# Edits to an antibody Fv against an ABM domain-containing protein

The target is an ABM domain-containing protein from Hymenobacter metallicola.

Target sequence: MDSSHVQVARVVVNATKLDQYRAALKEQVETSMRIEPGVLLLYAVADKKNLTHITLMERYASEAARQAHMKAPHFLKYRATVKEMVQSVVLVETTPIVLEAKPQRSGKF

Starting Fv, with heavy (H:) and light (L:) chains each numbered sequentially: VH: EVQLVESGGGLVQPGGSLRLSCAASGFTFSDDSMHWVRQAPGKGLEWVAATDLISGKITYADSVKGRFTISADTSKNTAYLQMNSLRAEDTAVYYCARSNWGQLDTMDYWGQGTLVTVSS VL: DIQMTQSPSSLSASVGDRVTITCRASQSVSNYLAWYQQKPGKAPKLLIYSASILQSGVPSRFSGSRSGTDFTLTISSLQPEDFATYYCQQTLKGYTFGQGTKVEIK

Predicted structure:
């Protein structure tokens, strides 16, 4: 289904809260990927030269799936938990050019 | 492009009621917070009310609690401000504005405003 | 409630001047601070969000900074179109505006 929604987020984190932020982000992402079938991809990476600068790539099966994710209790918990840890959040609306990934085999975790 | 258009302003007597509308286009209405901000003639900006359309949280300035009700109809991409028990000090230009979590709830788009005059 | 105190309430300046406006929060607002420009008869326009990030389309002569609960808007070289009223706003706990700073031509 190519009606998916793709979003990029750029987050700057207070350096003194970085470990707490990464823990909250990891928990939210892992929960979403486990229990929300409409969340297809959540990649979060930090700039090697400045670990407080984090980029998220998000892919949802549909607009409805994205809205369900935004309202999910674990996402709302994450949003509340990190409110005073972030210095900025920039959401970038995107138009996909190409969406390719290799399949992963079961049991490779 | 993002557009916000207010309507429903006018002249009303003290104790009266008005309903303001804010028609939105050019963005996903249900992702954002919608706000009403007012400005009395010759005065500064005063935030009035907000509705966070994701969480459902609604907040009001103390000066309007119990008299004003903010609401939204996501099927019409429209926010509303029901204003009851109006007072002379409610006279202002009323702006609607949107915000989202991605800019730490700052108001990046504003309507052009609608004038409410409360006068006997 | 968080109170936002702007200073000065007004100032006069000439084209080319460096202009500094300050805003003090009554308690910590983190980076939840925005600056707006408003011209007479017009809606406010967002200039700076997250204390220091320039909104798209805003000229680079505008900048914002934070020191604790003190926030500064700087216009490095005032232009004729910059004569306006400027507002700060905190958005961490509620949505409180400062009282505004009017920048007038000298």
């Amino acid at each position: 289904m190519d009606s998916s929604h793709v979003q990029v987020a750029r987050v700057v984190v207070n350096a003194t809260k970085l470990d707490q932020y990464r823990a909250a982000l990891k928990e939210q992402v892992e929960t979403s990927m486990r229990i929300e079938p409409g969340v297809l991809l959540l990649y979060a990476v930090a700039d090697k030269k400045n670990l407080t600068h984090i980029t998220l790539m998000e892919r949802y099966a549909s607009e409805a799936a994205r809205q369900a994710h935004m309202k999910a209790p674990h996402f709302l918990k994450y949003r509340a938990t990190v409110k005073e840890m972030v210095q900025s959040v920039v959401l970038v609306e995107t138009t996909p050019i190409v969406l390719e990934a290799k399949p992963q085999r079961s049991g490779k975790f | 492009e993002v557009q916000l258009v207010e309507s429903g302003g006018g002249l009303v007597q003290p104790g009266g009621s008005l309903r303001l509308s804010c028609a939105a286009s050019g963005f996903t209405f249900s992702d954002d917070s919608m706000h009403w901000v007012r400005q009395a003639p010759g005065k500064g900006l005063e935030w009035v009310a907000a509705t966070d359309l994701i969480s459902g949280k609604i907040t009001y300035a103390d000066s309007v609690k119990g008299r004003f009700t903010i609401s939204a109809d996501t099927s019409k991409n429209t926010a509303y401000l029901q204003m009851n028990s109006l007072r002379a000090e409610d006279t202002a230009v009323y702006y609607c504005a949107r915000s989202n979590w991605g800019q730490l709830d700052t108001m990046d788009y504003w309507g052009q405003g609608t004038l409410v005059t409360v006068s006997s | 409630d968080i109170q936002m105190t702007q200073s000065p309430s007004s100032l006069s300046a000439s084209v080319g001047d460096r202009v500094t406006i300050t805003c003090r929060a009554s308690q910590s607002v983190s980076n939840y601070l925005a600056w707006y420009q408003q011209k007479p008869g017009k809606a406010p326009k967002l200039l700076i969000y997250s204390a220091s990030i320039l909104q798209s389309g805003v000229p680079s002569r505008f900048s914002g900074s934070r020191s604790g609960t003190d926030f500064t808007l700087t216009i490095s070289s005032l232009q004729p179109e910059d004569f306006a009223t400027y507002y700060c706003q905190q958005t961490l706990k509620g949505y409180t505006f400062g009282q505004g700073t009017k920048v007038e031509i000298k």

All structures and outcomes here come from a prediction model, not from measurement, and real binding may differ.

## The target strand around Val89

Trial 1 makes the edit H:G102L in CDR-H3, where glycine grazes the target's Val89, Val90 and Leu91 (target residues carry no prefix). Predicted binding is weaker than for the starting design, which remains the running best. The leucine rests against Val89 and Leu91, so the cost may lie in crowding or lost backbone freedom.

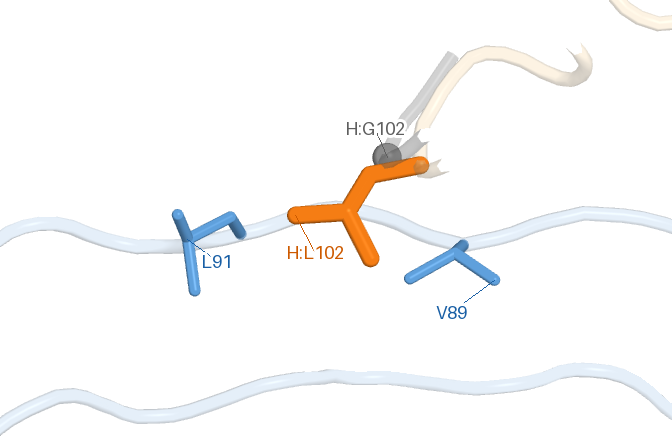
H:G102L beside Val89 and Leu91, with the old residue gray, the new one orange and target residues blue. Dashes in these pictures mark polar contacts in a single prediction; the text counts only contacts that most of the models share.

Trial 2, L:S50D, replaces a CDR-L2 serine that lies against Ser88. The edit is predicted to be harmful. Aspartate hydrogen-bonds to Ser88 and the Val89 backbone, and CDR-H3 gains packing, but these gains may not repay partly burying a charge.

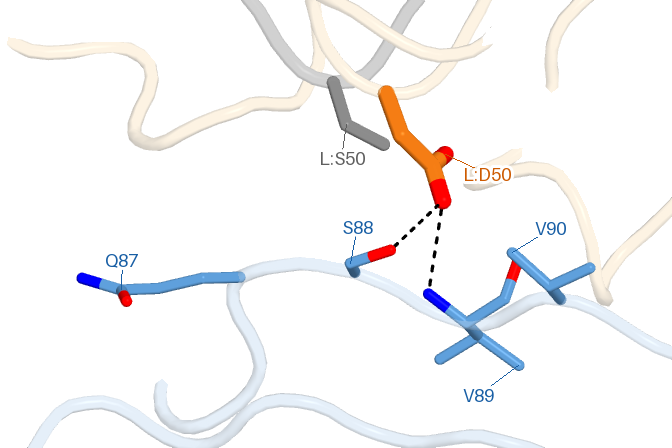
L:S50D with target residues Gln87 to Val90.

In trial 3, H:W101I changes the CDR-H3 tryptophan nestled against Tyr78, Arg79 and Val89. The design is far less likely to bind, by the model, and cannot be placed reliably. Isoleucine is probably too small to bridge helix and strand as the broad indole ring does.

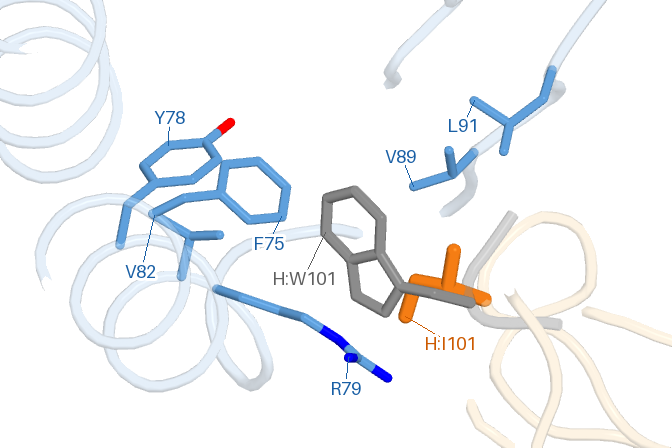
H:W101I among target residues including Tyr78, Arg79 and Val89.

## The helical surface and neighboring strand

Trial 4 pairs H:T28R in CDR-H1 with L:T91V in CDR-L3. H:Thr28 brushes Glu63 and Gln67, while L:Thr91 has no consistent partner. The pair is predicted to be helpful, and both edits enter the running best. H:Arg28 only skims Glu63 and L:Val91 only skims Lys83, but H:Leu104 now meets Ser88 and Val89. The benefit may be indirect and cannot be assigned to either edit.

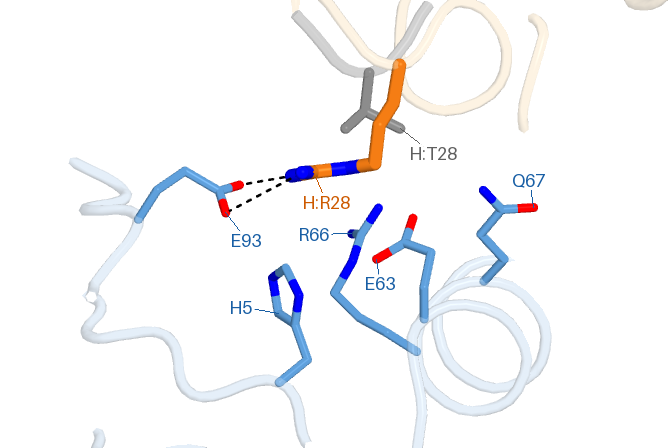
H:T28R near the target's Glu63, Arg66, Gln67 and Glu93.

Trial 5, H:S55G, removes a CDR-H2 side chain that sits against Leu76. The result is expected to be a weaker binder than the running best. Glycine hardly reaches Leu76, and L:Asn31 loses its hydrogen bond to the Gln87 backbone. Serine's modest contact may help seat the loop.

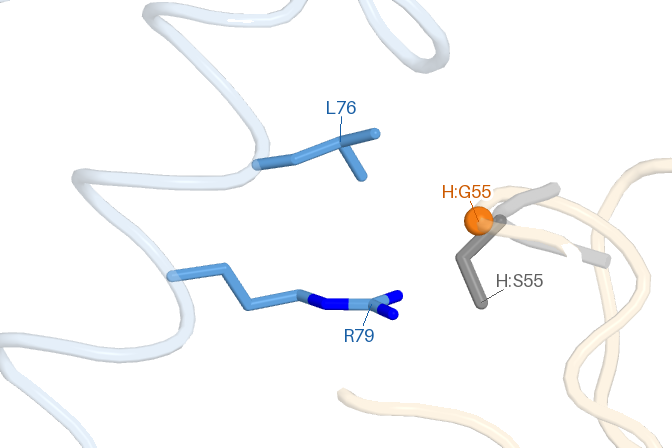
H:S55G beside the target's Leu76 and Arg79.

Trial 6 combines H:R28L, at the arginine skimming Glu63, with H:L104I, at the CDR-H3 leucine touching Ser88 and Val89. Predicted binding is much weaker, and no dependable complex emerges. The lost charge, the branching next to the backbone at H:104, or both could be responsible.

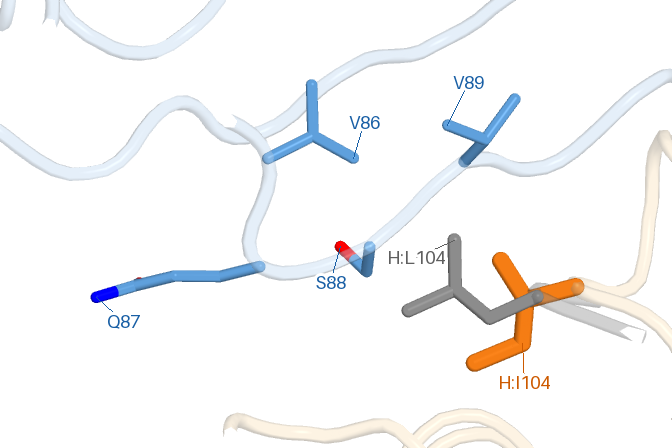
H:L104I with target residues Val86 to Val89.

Trial 7 applies H:G102T to the glycine grazing Val89, Val90 and Leu91. By the model, this design is less likely to bind. Threonine contacts Val89 and Leu91 and forms a backbone hydrogen bond with Val89. Elsewhere, H:Asp105 gains a salt bridge to Lys83, L:Ser50 replaces L:Asn31 in bonding to the Gln87 backbone, and H:Leu104 leaves Val89. As with leucine, added contact brings no benefit, suggesting that this loop prefers glycine's size or flexibility.

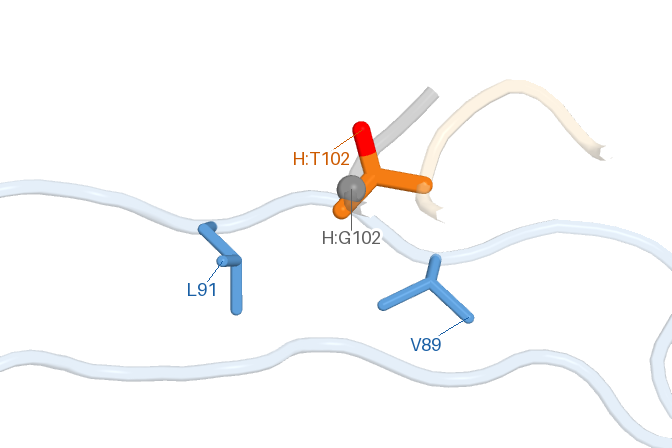
H:G102T beside the target's Val89 and Leu91.

## Around Lys83 and the CDR-H2 patch

Trial 8, L:Y32E, alters a CDR-L1 tyrosine that hydrogen-bonds to the Lys83 backbone and leans on Lys83 and Val86. The edit is predicted to be harmful. Glutamate still touches Lys83 but forms neither that bond nor a salt bridge. Neighboring contacts shift, with L:Asn31 releasing Gln87. A likely cause is that a carboxylate cannot donate a hydrogen bond to a backbone carbonyl.

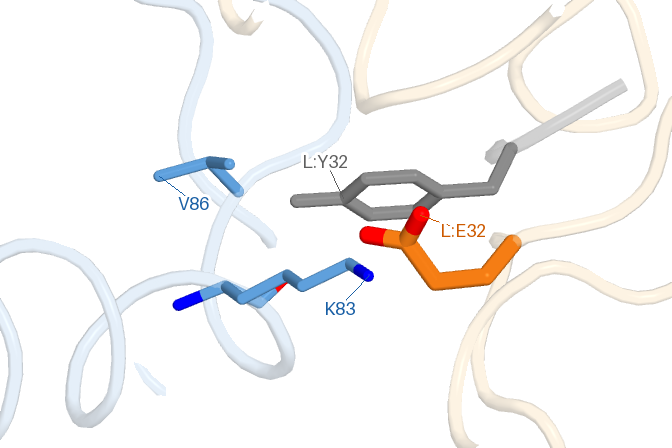
L:Y32E beside the target's Lys83 and Val86.

In trial 9, H:S55I enlarges the serine next to Leu76. The design is expected to be a much weaker binder, and its placement is uncertain. Although Leu76 is hydrophobic, the site may lack room for a branched side chain.

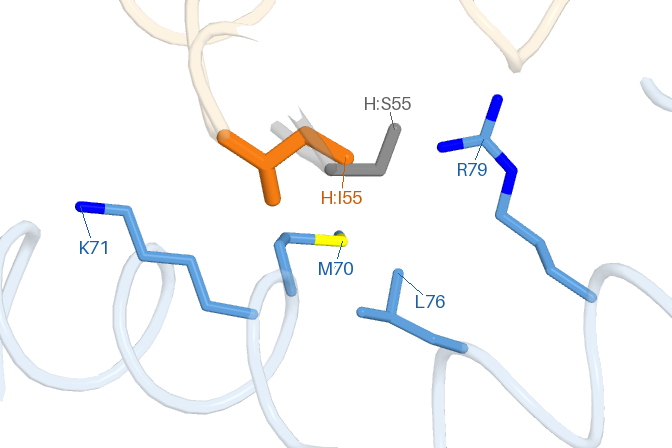
H:S55I with the target's Met70, Lys71, Leu76 and Arg79.

Trial 10 joins H:I54K in CDR-H2 with the framework edit L:Y49V. H:Ile54 lies against Met70 and Lys71, whereas L:Tyr49 just brushes Val90. Together they are predicted to be very harmful, leaving no trustworthy binding geometry. Swapping hydrophobic packing for a positive charge near Lys71 is a plausible cause, though the framework edit may also contribute.

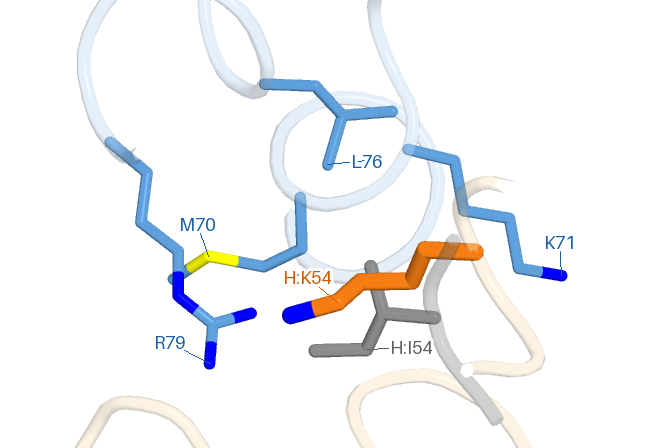
H:I54K with the target's Met70, Lys71, Leu76 and Arg79.

Trial 11 makes H:L104Y and L:L92I. H:Leu104 contacts Ser88 and Val89, while L:Leu92 in CDR-L3 touches Lys83 and Glu84 and bonds to Lys83 through its own backbone. Predicted binding is far weaker, with no reliable structure to inspect. Either position may need leucine's shape, but their effects cannot be separated here.

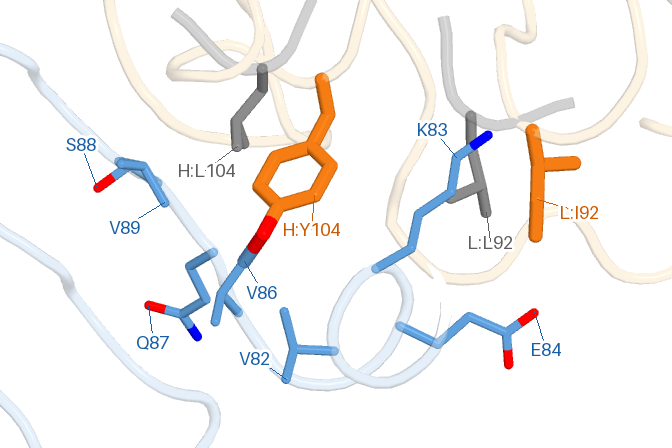
H:L104Y and L:L92I with target residues including Lys83, Glu84, Ser88 and Val89.

## Heavy-chain contacts at Arg66, Leu76 and the strand

Trial 12, H:D31Q, neutralizes a CDR-H1 aspartate that forms a salt bridge with Arg66 while close to the like-charged Glu63. The variant is less likely to bind, by the model. Glutamine makes only glancing contact with Arg66 and Met70, so the bridge seems to matter more than relief from repulsion.

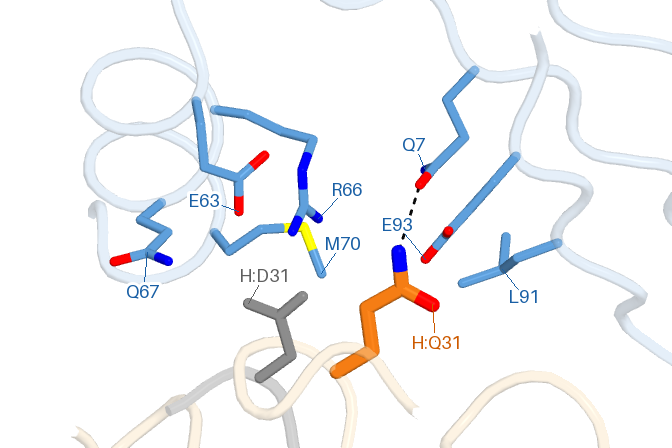
H:D31Q among target residues including Glu63, Arg66 and Met70.

Trial 13 introduces H:S55Q at the serine touching Leu76. A weaker binder is expected. Glutamine keeps that contact, but the salt bridge from H:Asp52 to Arg79 disappears. Together with glycine and isoleucine, this suggests that serine is large enough to reach Leu76 yet small enough to leave its neighbors undisturbed.

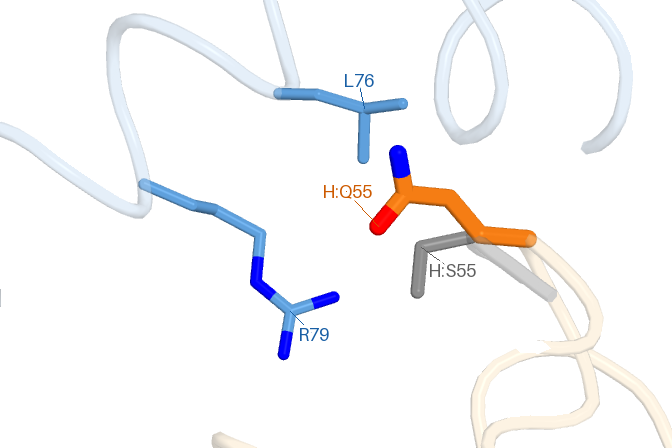
H:S55Q beside the target's Leu76 and Arg79.

In trial 14, H:L104V shortens the leucine resting on Ser88 and Val89. The edit is predicted to be very harmful, and the model finds no convincing arrangement. Leucine's reach or branching pattern probably matters, which could also account for the paired edits involving isoleucine and tyrosine here.

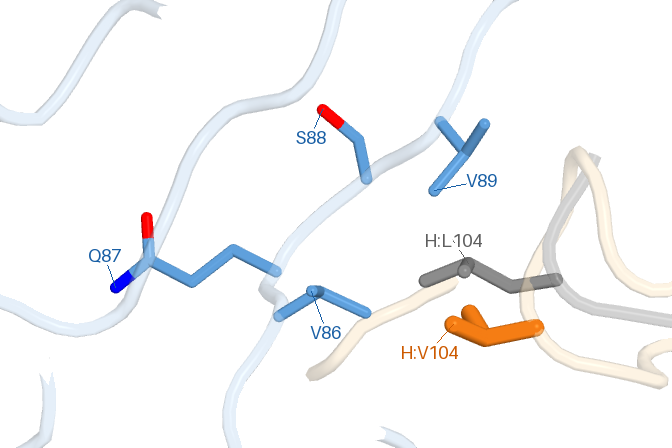
H:L104V with target residues Val86 to Val89.

## The charged helical residues Lys83, Glu84 and Arg66

Trial 15, L:Y32N, replaces the tyrosine that bonds to the Lys83 backbone and touches Lys83 and Val86. Predicted binding is stronger, and the edit joins the running best. Asparagine, a donor unlike glutamate, keeps the hydrogen bond without the ring's packing. H:Leu104 moves from Ser88 and Val89 to Val86 and Gln87, and H:Gly102 gains a backbone hydrogen bond with Val89, although L:Asn31 loses its bond to Gln87. A smaller donor may let CDR-H3 settle against the strand.

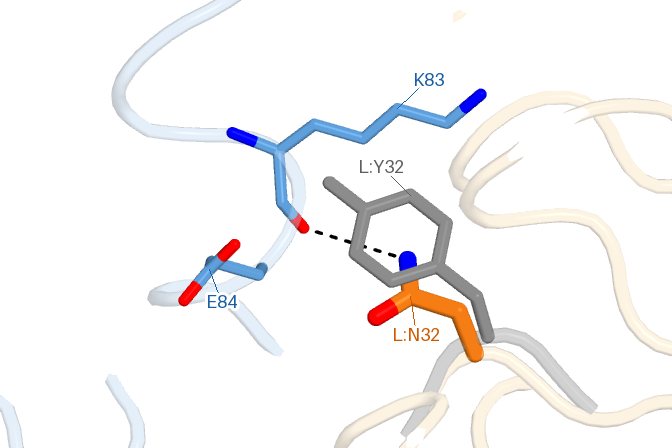
L:Y32N near the target's Lys83 and Glu84, with the old binder overlaid on the new pose.

Trial 16 makes L:L92T at the leucine lying along Lys83 and Glu84. By the model, the design is much less likely to bind. Threonine retains only Glu84, and among other shifts, hydrogen bonds from H:Gly102 to Val89 and from L:Asn31 to Asn14 are lost. Leucine's contact with the hydrocarbon stem of Lys83 may steady the wider interface.

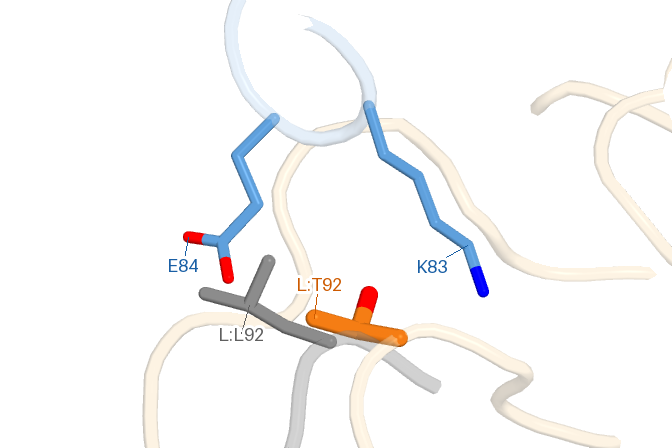
L:L92T beside the target's Lys83 and Glu84.

Trial 17, H:D31E, lengthens the aspartate paired with Arg66. The result is expected to be a stronger binder and becomes the running best. Glutamate preserves the salt bridge while coming near the like-charged Glu63. Extra reach may improve the bridge's geometry, but the contacts alone do not explain the gain.

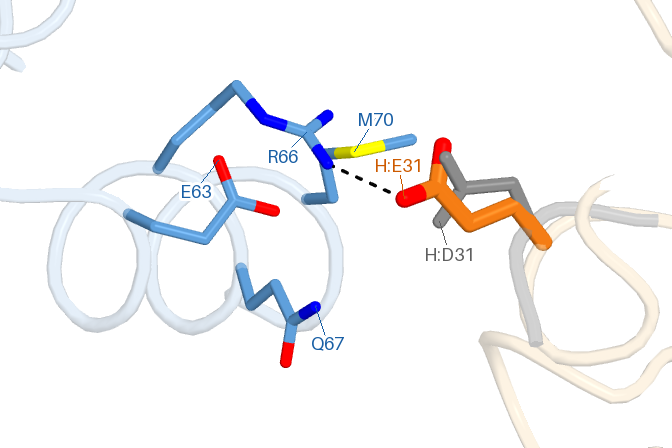
H:D31E with the target's Glu63, Arg66, Gln67 and Met70.

## The whole interface

The best design overall carries H:T28R, H:D31E, L:Y32N and L:T91V. Its predicted binding is far stronger than that of the starting design, and its interface is modelled with confidence.

Final sequence: VH: EVQLVESGGGLVQPGGSLRLSCAASGFRFSEDSMHWVRQAPGKGLEWVAATDLISGKITYADSVKGRFTISADTSKNTAYLQMNSLRAEDTAVYYCARSNWGQLDTMDYWGQGTLVTVSS VL: DIQMTQSPSSLSASVGDRVTITCRASQSVSNNLAWYQQKPGKAPKLLIYSASILQSGVPSRFSGSRSGTDFTLTISSLQPEDFATYYCQQVLKGYTFGQGTKVEIK

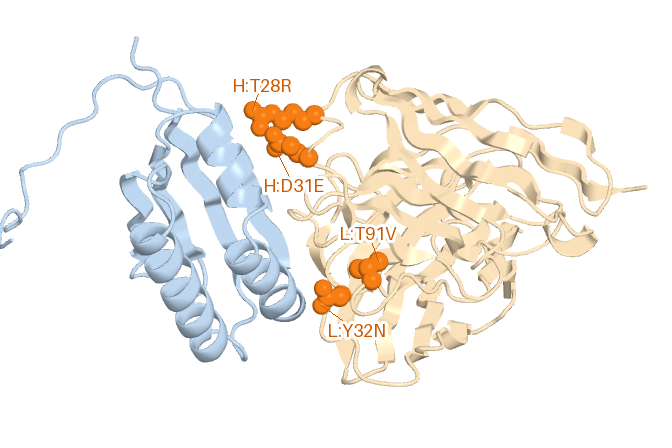
The final complex, with the target pale blue, the binder pale orange and side chains that differ from the start as orange spheres.

The predictions favor a CDR-H3 with tryptophan at H:101 spanning Arg79, Val82 and Val89, glycine at H:102 pairing with the Val89 backbone, and leucine at H:104 against Lys83, Val86 and Gln87. Around Lys83 and Glu84, they favor a small hydrogen-bond donor at L:32 and leucine at L:92. H:Asp105 also forms a salt bridge with Lys83, though no trial tests it.

Along the other helical contacts, the model prefers an acid at H:31 facing Arg66, with glutamate ahead of aspartate, serine at H:55 beside Leu76, and probably a hydrophobic residue at H:54. H:Arg28, which ends in a salt bridge with Glu93, and L:Val91 are supported only as a pair.

The predictions disfavor acids at L:32 and L:50, neutralizing H:31, enlarging H:102 and resizing H:55. The largest predicted losses from single edits come from putting shorter, beta-branched side chains at H:101, H:104 or L:92, or isoleucine at H:55.